Nanobody mutations against cgi121

The target is the EKC/KEOPS complex subunit cgi121 from Schizosaccharomyces pombe.

Target sequence: MILPLFPETQVHVFVYENVSNCAAIHEQLISQNPIYDYAFLDAATILYKKQVYSAIIRALEDRRDEQMKTKTIHSEVILSLSPKTEISSAFRQFSMTKKSKNIVVVKIDSKLTEEEEFERLDKLVEGNRVEFSDEELQKLIDFKVLKKNYKLDPSTLENPLASILSSIALRGYS

Starting nanobody, numbered sequentially along the chain: QVQLVESGGGLVQAGGSLRLSCAASGFTFSDYTMAWFRRAPGKEREFVAAITWSDDSTFYTDSVKGRFTISRDHAKNTVSLQMNSLRPEDTAVYYCAAASSDSGTSTESDYWGQGTRVTVSA

Structure prediction before any mutation:
């Protein structure tokens, strides 16, 4: 997939449910294994496609403007999901952990088609791929986690999209 | 300014022990996963051990499991690598590294030390 603002940057997003090997993936990430060069997100923290795309766009804008806070574009996506600028907080809140059950996986700067990238990723993730859609994401979200991560009050939980997108877009301007 | 300063390298006979230490400054130590990498002559740098910022979990490459122990002292901002039962193949320059990510992505370390040499004689 190509974002209109970044026409030379190919991006793929995959969603997996019932993942049985998050602990093994986590170990490979700690070992800095280059085969695992993706952003692995906990699906319990992601409600909307636009939430993920907004974080990707923010990360790509910061790369373009030489304002990245982290060493890689994938780590910058994880940071960009957070309404705060603290790197460790963003990773604690949004990253896949060894205990995660459902994940969202992002690949930026892919030189592969979506299907080719999926074939590579599917060798690494032991779980069931589902569509990257708001319908599937809503089945995997933990609203308690979402409320905490974006400081949503009860009145905004029915339609929190604008509040979430504002938090991502305005990070560092308040 | 970020600094990672390794110490404790040297010459040791096979079967011996060494303790490497890395003093860290210029960043919030508890927010970083600390790791040791090594580079043997003519080889690429390889992962040895890590201790995560999230819960101090430890990870080791297979060839050092049971012989090496990583630990960290949050009060002194140091990470240590206790190396027991050393073998000639453990001969390398050992690098301390710090990464802000211990989950969610496989990233390069953010900061690297200059290295300390370990030589294990047969």
């Amino acid at each position: 997939m190509i974002l209109p603002l970044f026409p030379e940057t190919q991006v793929h997003v995959f969603v997996y449910e019932n993942v049985s090997n998050c602990a093994a993936i986590h170990e490979q990430l700690i070992s800095q294994n280059p085969i695992y060069d993706y952003a692995f997100l906990d699906a319990a923290t992601i409600l909307y496609k636009k939430q993920v795309y907004s974080a990707i766009i923010r990360a790509l804008e910061d790369r373009r403007d030489e304002q990245m806070k982290t060493k890689t574009i994938h780590s910058e996506v994880i940071l960009s999901l957070s309404p705060k600028t603290e790197i460790s907080s963003a990773f604690r809140q949004f990253s896949m952990t060894k205990k995660s059950k459902n994940i969202v996986v992002v690949k930026i700067d892919s030189k592969l088609t979506e299907e080719e990238e999926f074939e590579r990723l599917d060798k690494l993730v032991e779980g069931n791929r589902v569509e990257f859609s708001d319908e599937e994401l809503q089945k995997l979200i933990d609203f308690k986690v979402l409320k905490k991560n974006y400081k949503l009050d009860p009145s905004t939980l029915e339609n929190p999209l604008a509040s979430i997108l504002s938090s991502i877009a305005l990070r560092g301007y308040s | 300014q970020v600094q990672l300063v390794e110490s404790g390298g040297g010459l040791v006979q096979a079967g011996g022990s060494l303790r490497l230490s890395c003093a860290a400054s210029g960043f919030t130590f508890s927010d970083y996963t600390m790791a040791w990498f090594r580079r043997a002559p003519g080889k690429e740098r390889e992962f040895v051990a890590a201790i995560t910022w999230s819960d101090d979990s430890t990870f080791y490459t297979d060839s050092v499991k049971g012989r090496f122990t990583i630990s960290r002292d949050h009060a002194k901002n140091t990470v240590s690598l206790q190396m027991n039962s050393l073998r000639p193949e453990d001969t390398a320059v050992y690098y301390c590294a710090a990464a802000s990510s211990d989950s969610g992505t496989s990233t390069e370390s953010d900061y690297w030390g200059q290295g300390t040499r370990v030589t294990v004689s047969a």

Every structure below, and every gain, loss or lack of change, is computed rather than measured.

The first mutant combines T107K, S109Y and D110R in CDR3 and is predicted to diminish binding greatly. Originally, Thr107 rests against target Thr72, Ser109 hydrogen-bonds to target Gln32, and Asp110 contacts target Lys71. The mutant cannot be placed reliably, so repulsion between the added positive charges and Lys71 is only a possible explanation. The starting design remains the parent sequence.

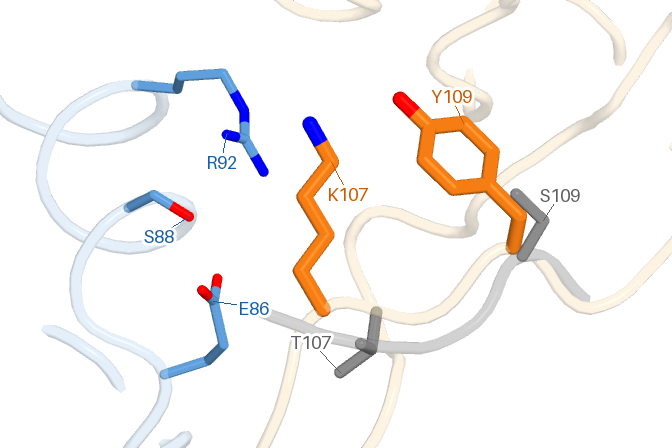
T107K and S109Y near target Glu86, Ser88 and Arg92, with the old binder laid onto the new pose (old side chains gray, new ones orange, target residues blue). Each close-up shows one of several predicted models, with close polar atoms joined by dashes; the text follows the consensus of the predictions, so the two can differ.

For S101D, T105M, S106Y and T107L together, the predicted effect is strongly negative. In the parent sequence, Ser101 touches target Phe91, while Thr105 and Ser106 hydrogen-bond to the target backbone at Tyr38 and Asn33. Added bulk, or a charge beside Phe91, may disturb this fit, but without a dependable structure the cause stays open.

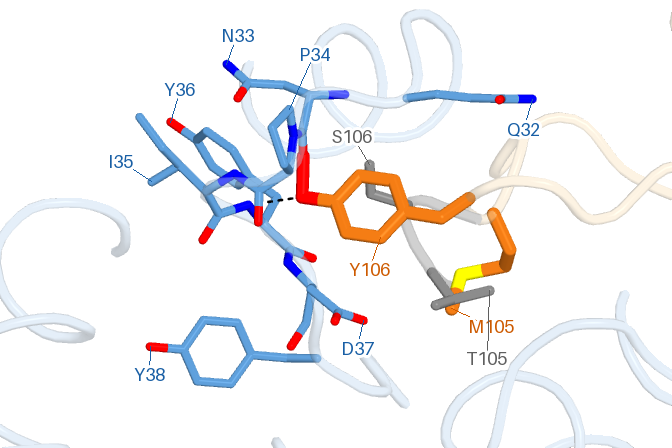
S106Y and T105M beside the target stretch from Gln32 to Tyr38.

A mutant with S101Y, S103M, S106F and S109Y is predicted to boost binding greatly. Tyr101 reaches target Ile87 as well as Phe91. Where Ser103 only grazed the target, Met103 lies against its His26 and Thr97 and makes a backbone hydrogen bond to its Ser95. Phe106 gives up the bond to target Asn33 but covers Gln32 through Pro34, and Tyr109 leans on target Gln32 while bonding to the Ile30 backbone. Larger side chains probably fill space the serines left empty, though none can be credited individually. This becomes the parent sequence.

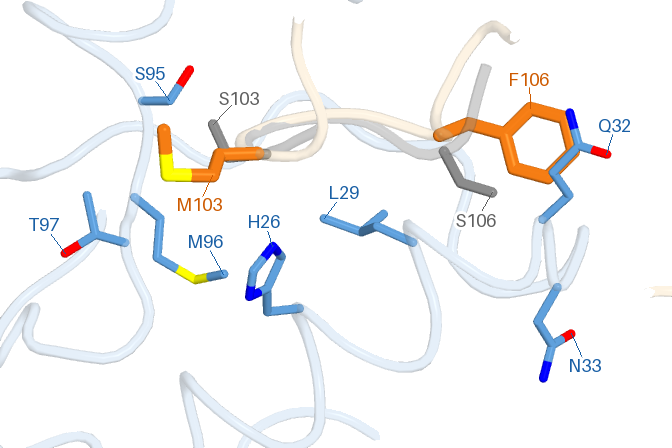
S106F and S103M among target residues including His26, Gln32, Asn33 and Thr97.

W53Y, in CDR2, leaves predicted binding about the same. Either ring lies against target Arg92, suggesting that both aromatics serve here. The mutation is not kept.

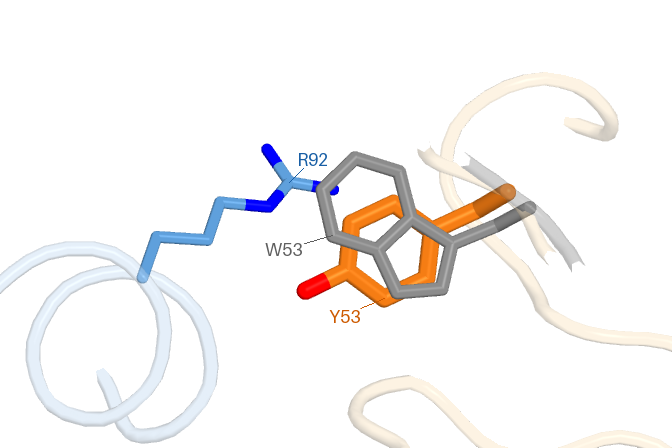
W53Y beside target Arg92.

Pairing D31E in CDR1 with S57D in CDR2 has a neutral predicted effect. Asp57 turns a hydrogen bond with target Lys98 into a salt bridge, while Glu31 loses the salt bridge that Asp31 made with target Arg92. The two may cancel, and the parent sequence stands.

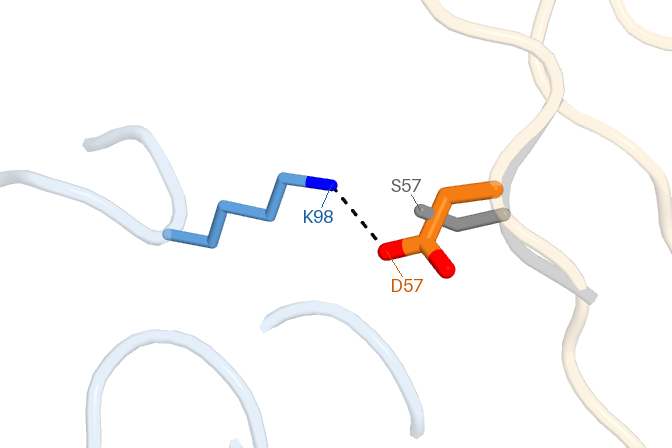
S57D beside target Lys98.

T107V alone is expected to reduce affinity. Valine resembles threonine in shape and preserves the backbone hydrogen bonds to target Leu29 and Gln32, but it lacks the hydroxyl that also bonded to the Leu29 backbone. New nonpolar contact with Leu29 apparently does not repay that loss, and binder Tyr101 and Met103 shed some packing too. The mutant is set aside.

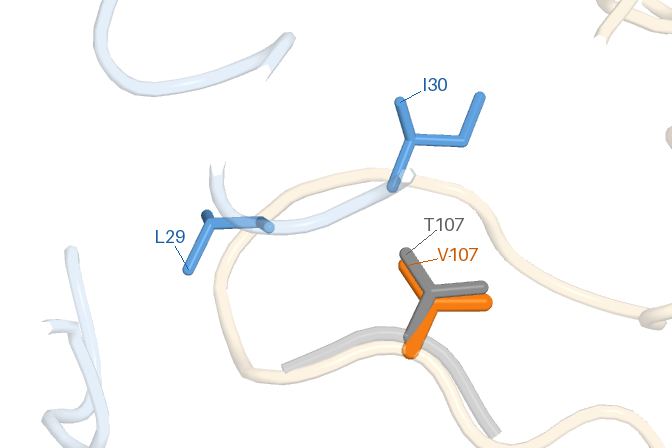
T107V with target Leu29 and Ile30.

Combining D31E, D55G, Y101W and T107V makes little difference to predicted binding. Binder positions 31 and 55 lose their salt bridges to target Arg92 and Lys98, although binder Asp56 takes up Lys98. Trp101 keeps target Phe91 and exchanges Ile87 for Ser75, and Val107 sits as it did alone. The other mutations seem to offset valine's cost, but the contacts do not show how. None is carried forward.

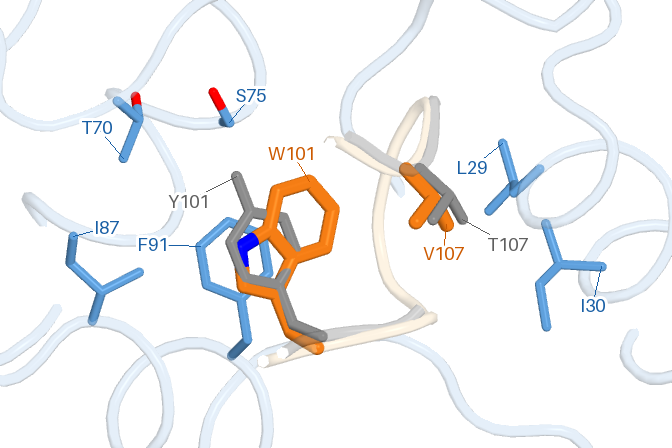
T107V and Y101W with target residues including Leu29, Ile30, Ser75 and Phe91.

The mutant carrying W53Y, M103W, F106P and T107V is expected to enhance affinity. Trp103 retains methionine's contacts with target His26 and Thr97, extends to Cys22, Met96 and Lys98, and hydrogen-bonds to His26. An indole suits such a site, offering both a broad face and a hydrogen-bond donor. Pro106 stays on target Gln32 but trades Asn33 and Pro34 for Leu29, Tyr36 and Asp37. Tyr53 adds a hydrogen bond to target Arg92, and Val107 keeps the backbone bonds. Since W53Y alone was neutral and T107V unfavorable, the gain plausibly comes from Trp103, Pro106 or the combination. All four enter the parent sequence.

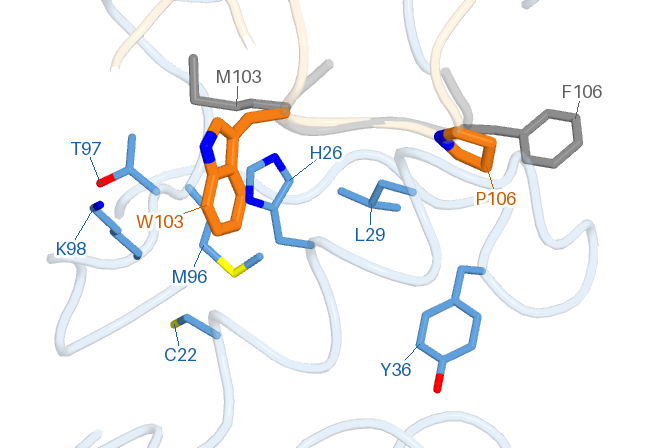
M103W and F106P with target residues including Cys22, His26, Leu29, Tyr36 and Met96.

With D31E and D55G, predicted affinity is essentially unchanged. Position 31 loses its backbone hydrogen bond to target Arg92, and binder Tyr53 lets go of that arginine too. Gly55 cannot pair with target Lys98, but binder Asp56 again steps in, which may soften the loss. Neither mutation is retained.

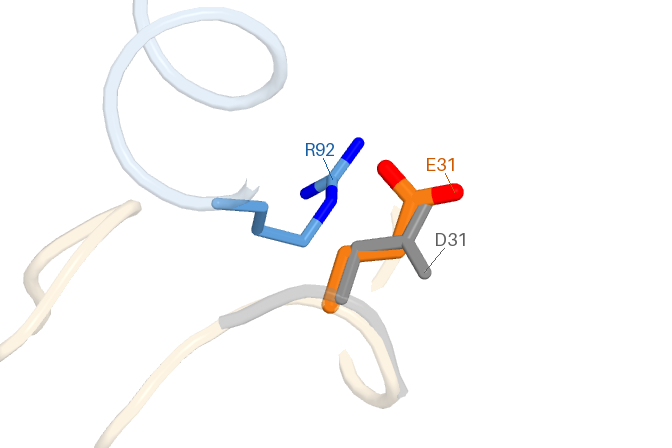
D31E near target Arg92.

D31E with S57D, on the current parent sequence, is predicted to leave binding much as it was. Glu31 preserves the backbone bond to target Arg92, and Asp57 forms a salt bridge with target Lys98, which Ser57 scarcely reached. The extra charge pair brings no clear benefit, and the mutant is not adopted.

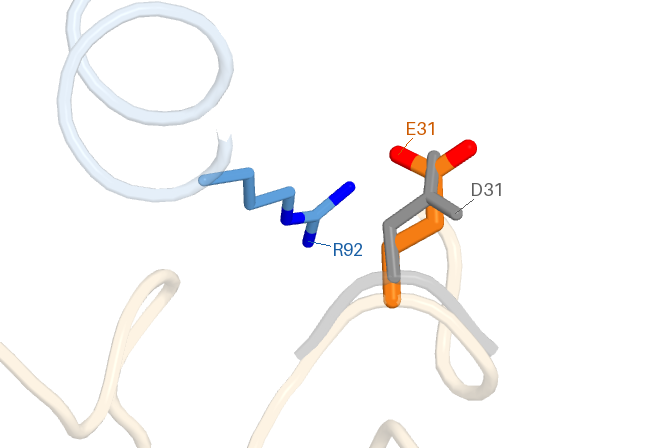
D31E shown with target Arg92.

D55V with Y101W is predicted to diminish binding. Val55 gives up the salt bridge to target Lys98, and binder Tyr53 loses its hydrogen bond to target Arg92. Trp101 covers target Ile87 and Phe91 just as tyrosine did. Unlike in the Gly55 mutants, no neighboring aspartate takes over Lys98, which may explain the decline, though neither mutation is tested alone. The parent sequence is unchanged.

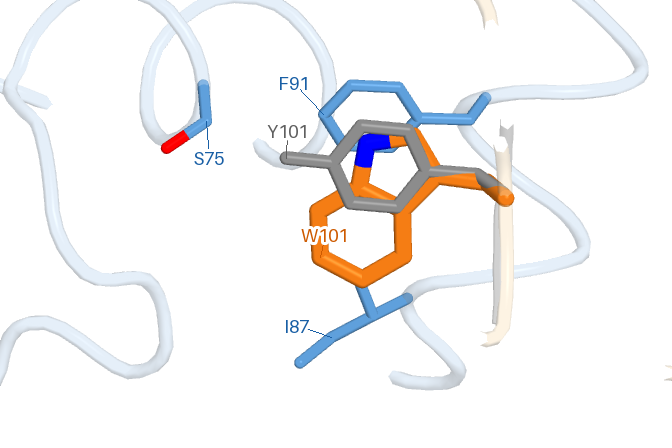
Y101W with target Ser75, Ile87 and Phe91.

For D31E, S54E and S57D together, the predicted effect is slightly positive. Glu31 and Asp57 behave as they did when paired on this parent sequence, and binder Asp102 regains a side-chain hydrogen bond to target His26. Position 54 has no stable target contact as either serine or glutamate. Extra negative charge might complement target Arg92 and Lys98 at a distance, but that is an inference from a small change. The parent sequence takes all three mutations.

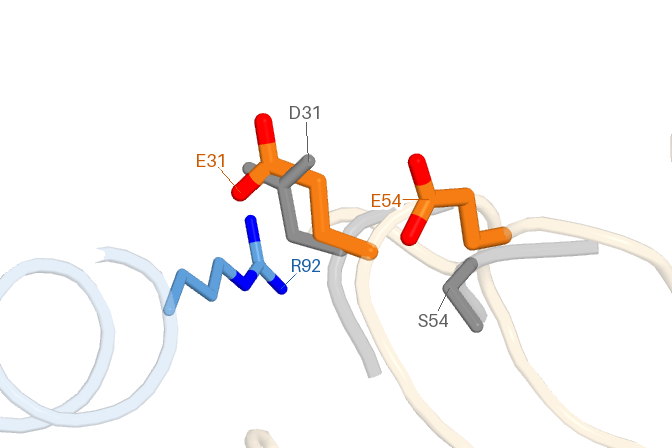
D31E and S54E with target Arg92.

On its own, D55G has no appreciable effect on predicted affinity. Glycine removes one salt bridge to target Lys98, but binder Asp57 still supplies another, so a single acidic partner is probably enough. Asp55 stays.

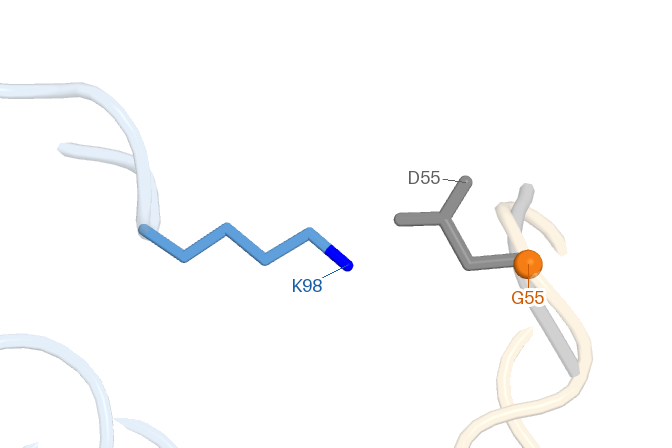
D55G near target Lys98.

W103H is expected to reduce affinity. The smaller ring touches target Ser95 and bonds to the Phe91 backbone, but abandons tryptophan's contacts with target Cys22, His26, Met96, Thr97 and Lys98. Binder Glu31 and Ser100 also lose their backbone bonds to target Arg92. Histidine appears too small to span this site, and tryptophan is retained.

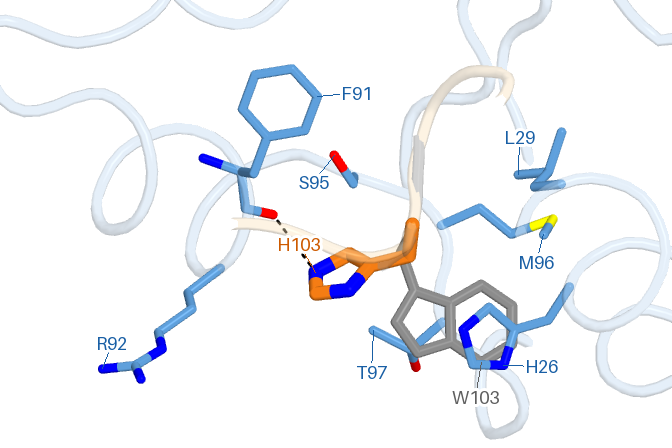
W103H among target residues including His26, Phe91, Ser95 and Met96.

The best design overall is the mutant that added D31E, S54E and S57D, and it is predicted to bind far better than the starting nanobody.

Final sequence: QVQLVESGGGLVQAGGSLRLSCAASGFTFSEYTMAWFRRAPGKEREFVAAITYEDDDTFYTDSVKGRFTISRDHAKNTVSLQMNSLRPEDTAVYYCAAASYDWGTPVEYDYWGQGTRVTVSA

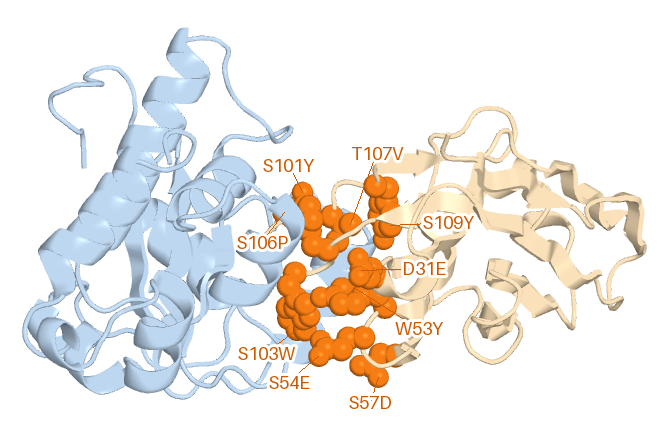
The whole final complex, with the target pale blue, the binder pale orange and the side chains that differ from the start as orange spheres.

The predictions favor an interface carried mainly by CDR3. In the binder, that means tryptophan at 103 spanning target His26 and Met96 through Lys98, an aromatic at 101 against target Phe91, and proline at 106 and tyrosine at 109 around target Gln32. Of these, only Trp103 is tested by a single mutation. Binder positions 104 and 107 pair backbone to backbone with target Phe40 and Leu29. In CDR2, the predictions favor an aromatic at 53 against target Arg92 and at least one aspartate within reach of target Lys98. They disfavor shrinking Trp103 to histidine, removing the Thr107 hydroxyl without accompanying changes, and leaving Lys98 without an acidic partner. The largest predicted losses come from combinations that put positive charges at binder positions 107 and 110, or an aspartate at 101 alongside bulkier residues at 105 to 107.